# Substitutions in a minibinder for a family I36 peptidase inhibitor

Our target was a family I36 peptidase inhibitor from Catellatospora: MRLLHKGLLATGAMVAALLASPVAAQATGTPVCPSSDGTGCLYAWTWYNNEGYQCSWFNSDGNWGDDCPEGLSGGFRNQASSLENQSSHGNYARLYFHPSYTGAWACVGPGEYWNDLSVKRFNRGSGRDGYNYVIDNEIAGFKWSTSCG

We began with this 67-residue minibinder: MTKEEFKGALKEALKNLPQEKRIEMYRAARDPENAAKLAPYLKELKEKGLLSKNPEEIYERMKKIIQ

Here is the predicted structure of the unmutated complex.
Amino acid sequence: MRLLHKGLLATGAMVAALLASPVAAQATGTPVCPSSDGTGCLYAWTWYNNEGYQCSWFNSDGNWGDDCPEGLSGGFRNQASSLENQSSHGNYARLYFHPSYTGAWACVGPGEYWNDLSVKRFNRGSGRDGYNYVIDNEIAGFKWSTSCG
Amino acid sequence: MTKEEFKGALKEALKNLPQEKRIEMYRAARDPENAAKLAPYLKELKEKGLLSKNPEEIYERMKKIIQ
Repeated sequence: MRLLHKGLLATGAMVAALLASPVAAQATGTPVCPSSDGTGCLYAWTWYNNEGYQCSWFNSDGNWGDDCPEGLSGGFRNQASSLENQSSHGNYARLYFHPSYTGAWACVGPGEYWNDLSVKRFNRGSGRDGYNYVIDNEIAGFKWSTSCG
Repeated sequence: MTKEEFKGALKEALKNLPQEKRIEMYRAARDPENAAKLAPYLKELKEKGLLSKNPEEIYERMKKIIQ
């Protein structure tokens, strides 16, 4: 299993929540990859080569510091050391240096796996804060995009 | 100190430093020997609530620990 996102069931909420959203797939209340085969999401890990804690995002998320994964204070902001874009729609994942889709950015193409963010840089957004910084431990959020910019 | 606790403590200790110093220490901490030397110090700071206090002093101490 990628880390512990098995908090699928709530107590007695199976019928009351109808098709009850799982409450502990990640940090409390955080989005999880909803597809049964795990596609359509950005995946990131706290260590190189998809090790450590994992987070996944189906939707753009401009603020990785508010949750996910469970047990990691301060969320996933500035924690990613590897990632994989498993978009099923050919989208780029734009990785941003600052929250709210600000600062310099970098793009991960559809299907790309970046096993070592220490060799990657925010190479887009010249003139913005974080331009040409090494990405390792510096991603604050990401946005889906049909282009790199 | 677990791998994740170590990384979280390191991140907290470095968060208010210029990136050049953060990169230096992140790269150094990839070496397991350096991580092992830093872990007791960062654990002590975490337990005392001092990880974010005086970041330049903490950075200089970390450099001395891994020399």

Every verdict on binding came from a prediction, as did every structure; nothing was measured.

## Lysine 7 to glutamine

The opening step changed lysine 7 to glutamine in the binder's first helix. The lysine had rested against the target's Thr46 and Trp47, with hydrogen bonds to Ser81, Asn137 and the backbone of Thr46 and Gln79.

Predicted affinity was higher, and this became the template, the design on which further substitutions were made. The binder shifted, leaving Gln7 against Trp47, while its Lys11 let go of the target's Arg77 backbone and took over the bonds to Thr46 and Gln79. Perhaps that polar site was better served by a lysine one turn farther along the helix.

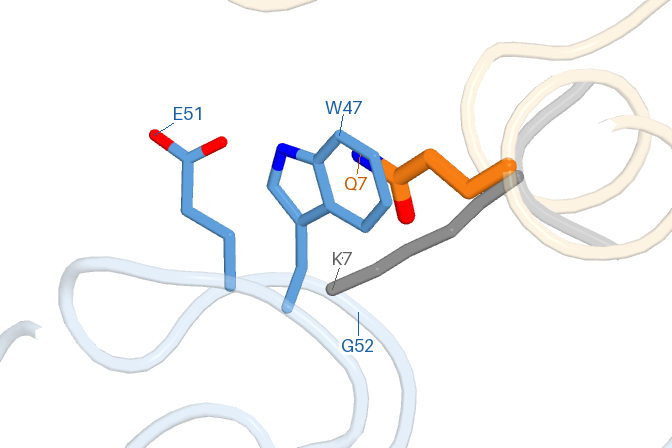
Lysine 7 to glutamine, with the old binder laid onto the new pose: old side chain gray, new one orange, and target Trp47, Glu51 and Gly52 blue. Throughout, dashed lines are the polar contacts of just the one model drawn; a bond that most other predictions lack is treated as absent in the text.

## Isoleucine 23 to methionine and tyrosine 26 to methionine

Over in the second helix, we had isoleucine 23 to methionine together with tyrosine 26 to methionine. The isoleucine had touched the target's Ser118 and Val134, and the tyrosine its Tyr48.

The pair was expected to reduce affinity and was dropped. Met26 reached target Trp47 and Tyr48, but Met23 only grazed Val134, and binder Arg27 lost its hydrogen bond to Ser118. Looser packing may have mattered, though we could not blame either substitution alone.

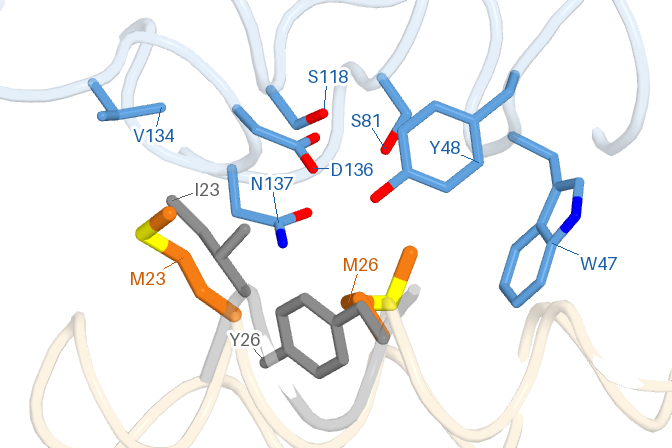
Isoleucine 23 and tyrosine 26 to methionine, near target Trp47, Tyr48, Ser118 and Val134.

## Arginine 22 to glycine

Next came arginine 22 to glycine, at a second-helix position that had formed a salt bridge with the target's Glu138.

Predicted affinity fell sharply, so the template stayed. The binder could no longer be placed reliably. Glycine offered no charge to Glu138, and its flexibility may also have weakened the helix.

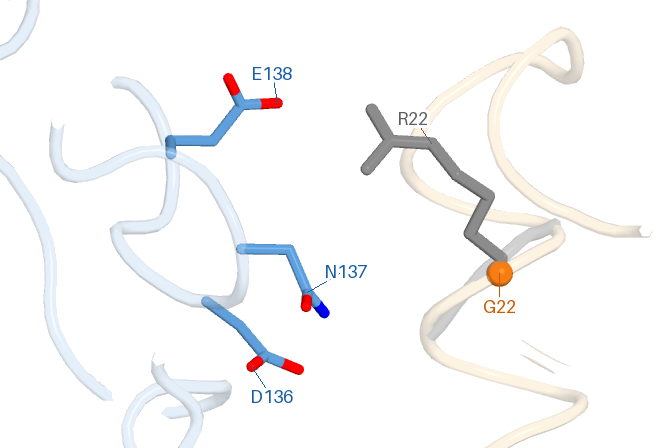
Arginine 22 to glycine, laid onto the earlier pose beside target Asp136, Asn137 and Glu138.

## Lysine 11 to arginine

Back in the first helix, the substitution was lysine 11 to arginine. The lysine had lain against the target's Trp47 and Asn137, hydrogen bonding to Ser81, Asn137 and the backbone of Thr46 and Gln79.

This was expected to reduce affinity greatly, and the lysine was kept. No dependable binding arrangement emerged. Positive charge alone was apparently not enough: arginine's broad, flat tip probably fitted poorly where lysine's compact amino group had sat.

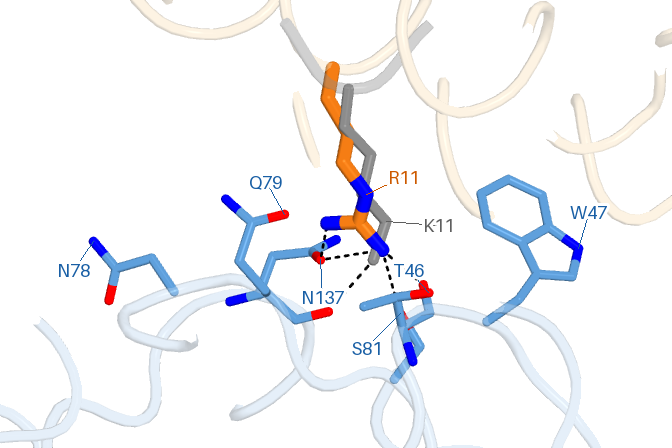
Lysine 11 to arginine, among target Thr46, Trp47, Gln79, Ser81 and Asn137.

## Arginine 30 to leucine

Farther along the second helix, we came to arginine 30 to leucine. The arginine had leaned on the target's Tyr48 and made a salt bridge with its Asp116.

The variant had far lower predicted affinity and was set aside. Its position on the target was uncertain, but leucine could not pair with an aspartate, which plausibly contributed to the loss.

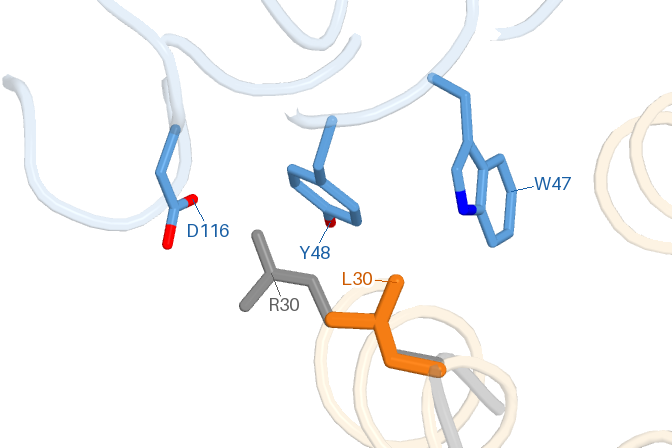
Arginine 30 to leucine, beside target Trp47, Tyr48 and Asp116.

## Glutamate 4 to arginine and arginine 22 to tyrosine

This step combined glutamate 4 to arginine with arginine 22 to tyrosine. The glutamate, early in the first helix, had touched the target's Gly52 and Tyr53, while the arginine had paired with its Glu138.

Computed affinity dropped steeply, and neither substitution was retained. There was no convincing complex to inspect. Losing the Glu138 salt bridge was a reasonable suspect, although the charge reversal at position 4 could also have played a part.

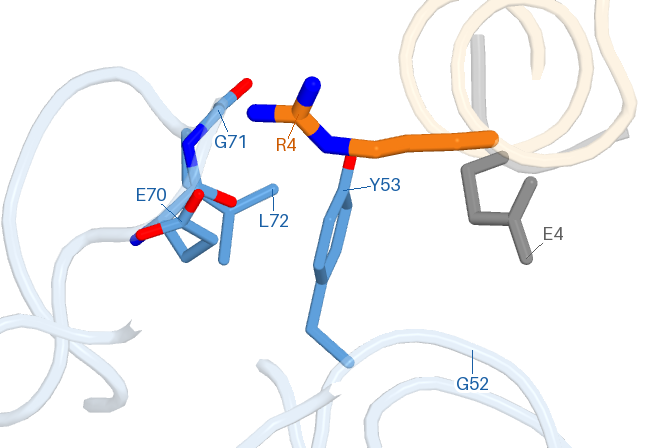
Glutamate 4 to arginine, laid onto the earlier pose near target Gly52, Tyr53 and Leu72.

## Glycine 8 to histidine

Then we had glycine 8 to histidine. This first-helix glycine had made no lasting contact with the target.

The substitution was expected to enhance affinity greatly, and it joined Gln7 in the template. His8 settled against the target's Leu72 and hydrogen bonded to the backbone of its Gly71. The gain probably came from reaching this loop, and replacing a glycine may also have steadied the helix.

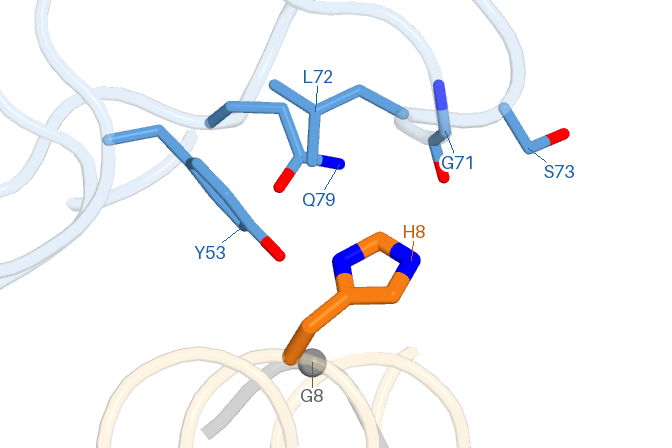
Glycine 8 to histidine, with target Tyr53, Gly71, Leu72 and Ser73.

## Tyrosine 26 to leucine and alanine 29 to glutamate

In the second helix, tyrosine 26 to leucine arrived with alanine 29 to glutamate. The tyrosine had contacted the target's Tyr48, and the alanine its Trp47.

Predicted affinity was much lower, leaving the template unchanged. The binder's placement was doubtful. A charged glutamate beside the tryptophan ring might have been costly, but this step could not separate the two substitutions.

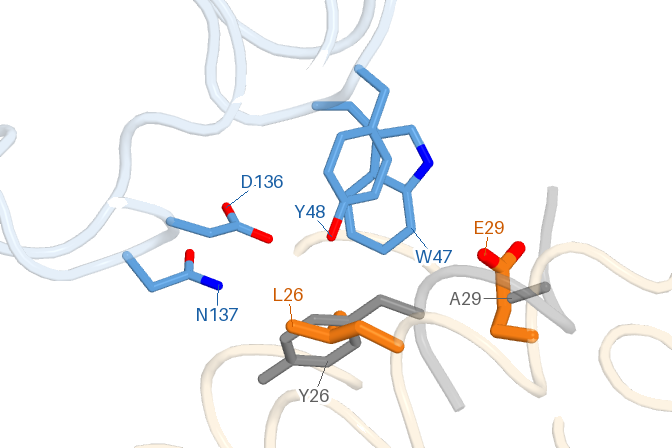
Tyrosine 26 to leucine and alanine 29 to glutamate, near target Trp47 and Tyr48.

## Arginine 30 to tyrosine

We returned to the binder residue that met the target's Tyr48 and Asp116, changing arginine 30 to tyrosine.

A large fall in predicted affinity followed, and the arginine stayed. The variant had no well-defined place on the target. An aromatic ring might have suited Tyr48, but it presumably could not make up for the charge pairing with Asp116.

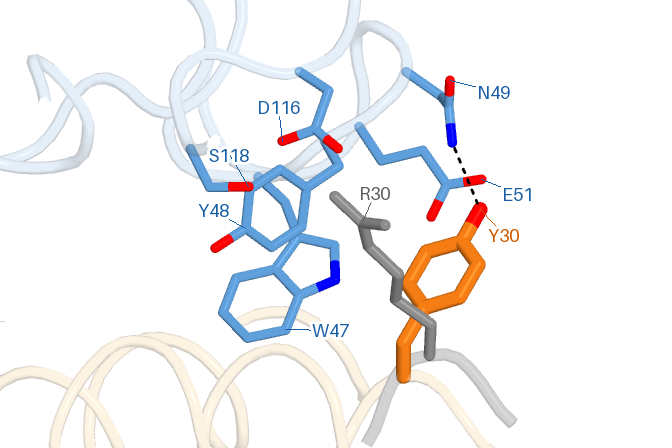
Arginine 30 to tyrosine, with target Trp47, Tyr48, Asp116 and Ser118.

## Tyrosine 26 to tryptophan

The next substitution, tyrosine 26 to tryptophan, enlarged the binder's ring that had rested on the target's Tyr48.

It was expected to reduce affinity substantially and was not carried forward. Without a trustworthy complex, we could only infer that the larger ring was too bulky for the space beside target Trp47 and Tyr48.

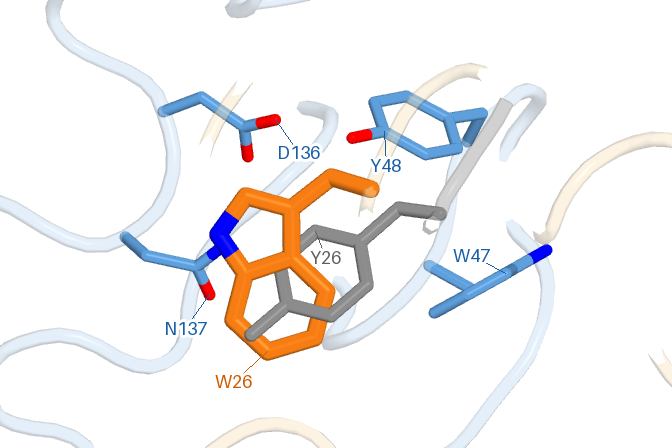
Tyrosine 26 to tryptophan, beside target Trp47, Tyr48 and Asn137.

## Arginine 30 to leucine, with His8 present

Arginine 30 to leucine came up again, now on the template carrying His8. As before, the arginine had touched the target's Tyr48 and bridged to its Asp116.

Predicted affinity was lower, though the drop was milder this time, and the template held. Leu30 lay against target Trp47 and Tyr48, while binder Leu10 and Ala29 lost touch with Trp47. The binder's Arg27 picked up the salt bridge to Asp116, which may have partly compensated.

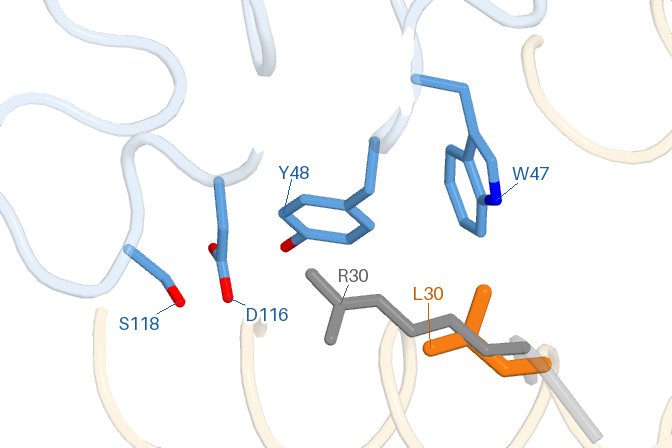
Arginine 30 to leucine, among target Trp47, Tyr48, Asp116 and Ser118.

## Lysine 11 to glycine

Here the step was lysine 11 to glycine. The lysine had still been lying along the target's Trp47 and bonding to its Thr46, Gln79, Ser81 and Asn137.

Modelled affinity was far lower, and the variant was discarded. No reliable fit was found. Taken with the arginine result, this suggested that the site needed both lysine's reach and its small charged tip.

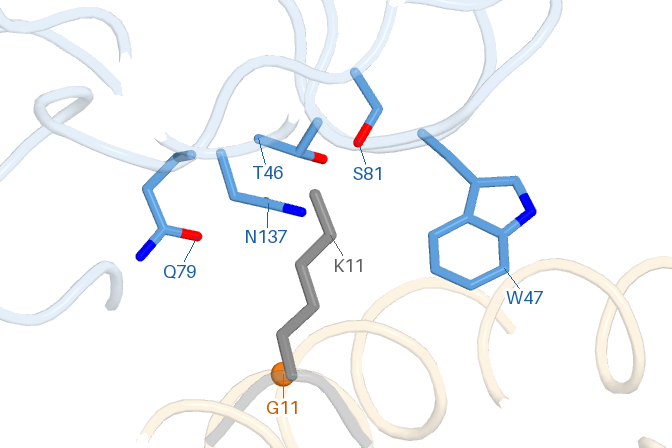
Lysine 11 to glycine, laid onto the earlier pose with target Thr46, Trp47, Gln79, Ser81 and Asn137.

## Arginine 27 to glutamate

With arginine 27 to glutamate, we reversed a charge in the second helix. The arginine had hydrogen bonded to the target's Ser118.

The reversal was expected to reduce affinity markedly, so Arg27 remained. How the variant would sit was unclear. Glutamate may have lost the serine contact while bringing negative charge too near the target's Asp116.

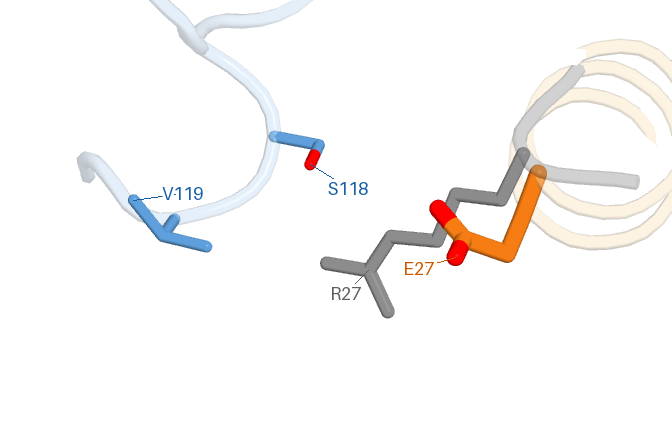
Arginine 27 to glutamate, next to target Ser118 and Val119.

## Arginine 30 to alanine

Arginine 30 to alanine shortened the binder side chain that had spanned the target's Tyr48 and Asp116.

Predicted affinity came out much lower, and we stayed with the template. Ala30 merely brushed the target's Trp47. It seemed to supply neither arginine's salt bridge nor the packing that leucine had offered on this same template.

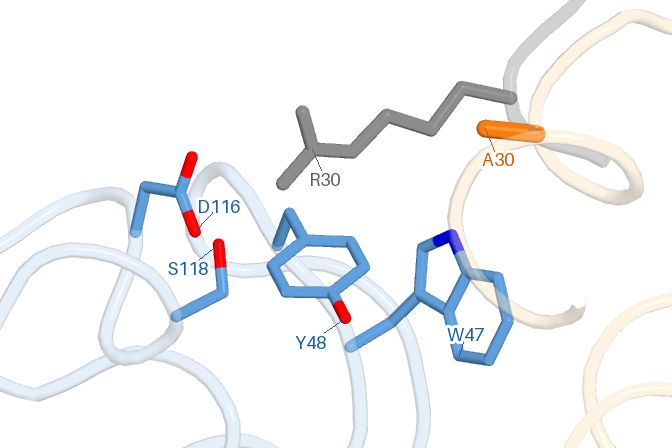
Arginine 30 to alanine, near target Trp47, Tyr48 and Asp116.

## Arginine 22 to glutamine

We then revisited the binder's salt bridge to target Glu138, with arginine 22 to glutamine.

The prediction was a large loss of affinity, and the substitution was left behind. The complex was again poorly defined. Since glutamine generally suits a helix much better than glycine, the missing positive charge became the likelier common explanation at this position.

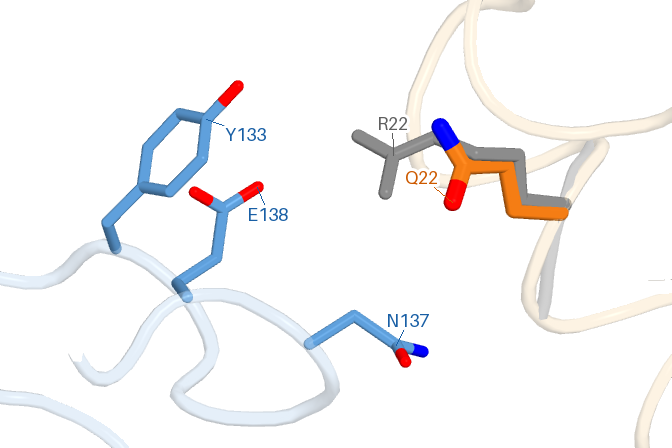
Arginine 22 to glutamine, laid onto the earlier pose beside target Tyr133, Asn137 and Glu138.

## Leucine 10 to glutamine and isoleucine 23 to valine

This step altered both contacting helices, through leucine 10 to glutamine and isoleucine 23 to valine. The leucine had touched the target's Trp47, and the isoleucine its Ser118 and Val134.

Together they were expected to reduce affinity severely, and both were dropped. The binder could not be positioned with confidence. Making one side chain polar and the other shorter may have thinned the hydrophobic packing, but their separate effects remained unknown.

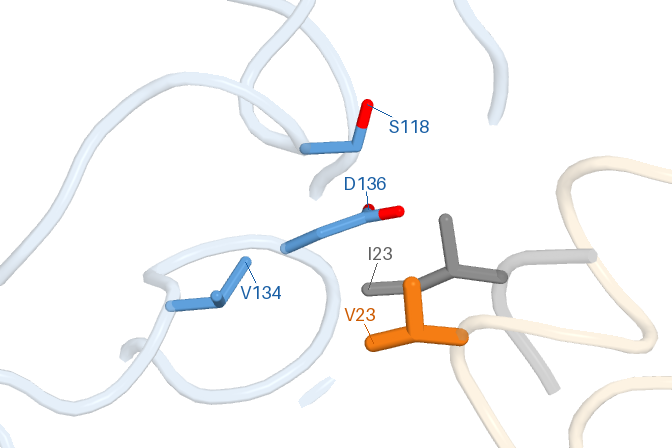
Isoleucine 23 to valine, with target Ser118, Val134 and Asp136.

## Glutamate 4 to asparagine and tyrosine 26 to leucine

Another pairing brought glutamate 4 to asparagine with tyrosine 26 to leucine. The glutamate had rested on the target's Gly52 and Tyr53, and the tyrosine on its Tyr48.

Predicted affinity was far higher, and both substitutions entered the template. Asn4 kept the glutamate's contacts, and Leu26 touched target Trp47 as well as Tyr48, while binder Leu10 and Ala29 came away from Trp47. Leucine may have fitted those rings better, or removing a negative charge near target Glu51 may have helped. Neither could take the credit alone, especially as Leu26 had fared so differently alongside binder Glu29.

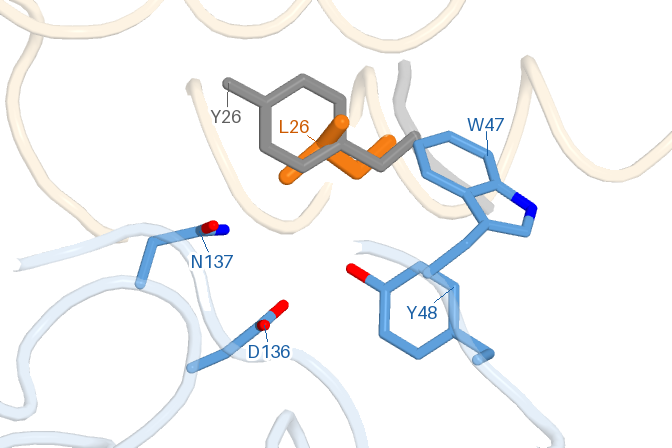
Tyrosine 26 to leucine, beside target Trp47, Tyr48, Asp136 and Asn137.

## Leucine 26 to glutamine

On that template came leucine 26 to glutamine, where the leucine had nestled against the target's Trp47 and Tyr48.

This was expected to reduce affinity greatly, so the leucine was retained. Gln26 still touched both rings and even added hydrogen bonds to target Tyr48 and Asn137, so the contacts alone did not explain the loss. Possibly those bonds failed to repay the cost of taking a polar amide out of water.

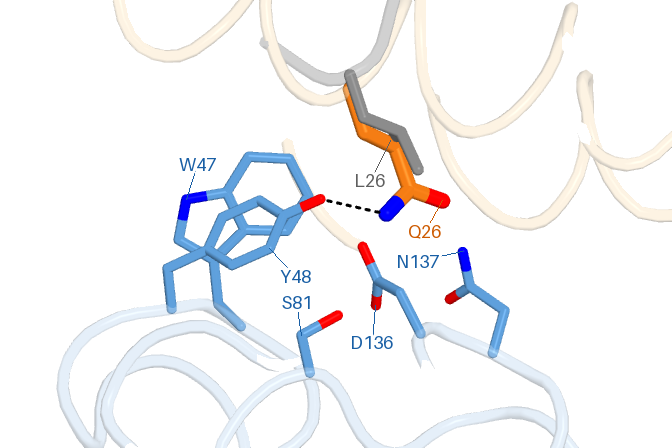
Leucine 26 to glutamine, among target Trp47, Tyr48, Ser81 and Asn137.

## What the predictions favored

The best design carried Asn4, Gln7, His8 and Leu26, with far higher predicted affinity than our starting point: MTKNEFQHALKEALKNLPQEKRIEMLRAARDPENAAKLAPYLKELKEKGLLSKNPEEIYERMKKIIQ

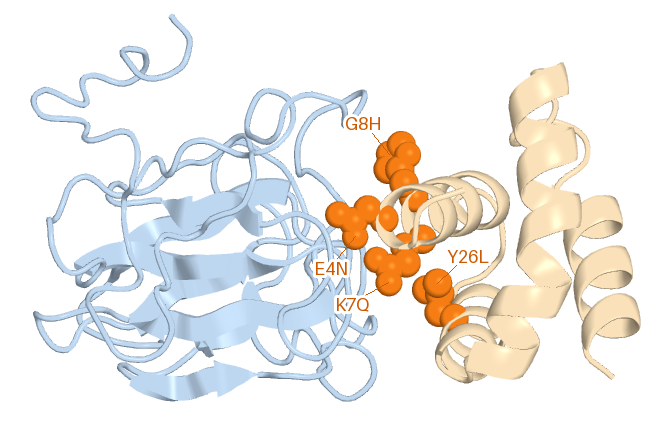
The whole final complex, with the target pale blue, the binder pale orange and side chains that differ from the start as orange spheres.

So what did this target want? The predictions favored two helices laid across a surface made mostly of loops. On the binder's first helix, they favored lysine at position 11, bonding into the site formed by target Thr46, Gln79, Ser81 and Asn137. Around it, they preferred glutamine to lysine at position 7, against target Trp47, and histidine to glycine at position 8, against target Leu72. Asparagine at position 4 was favored too, though only tested together with Leu26.

On the second helix, they favored a medium-sized hydrophobic side chain at position 26, with leucine against target Trp47 and Tyr48. Isoleucine stayed at position 23, against target Val134, though its alternatives came only in paired substitutions. Arginines framed that packing, with binder Arg22, Arg27 and Arg30 meeting target Glu138, Ser118 and Asp116, respectively.

The things to avoid, by these predictions, were removing or reversing those positive charges, trading Lys11 for glycine or even arginine, and putting a very bulky ring or a polar amide at position 26, even when the amide brought extra hydrogen bonds.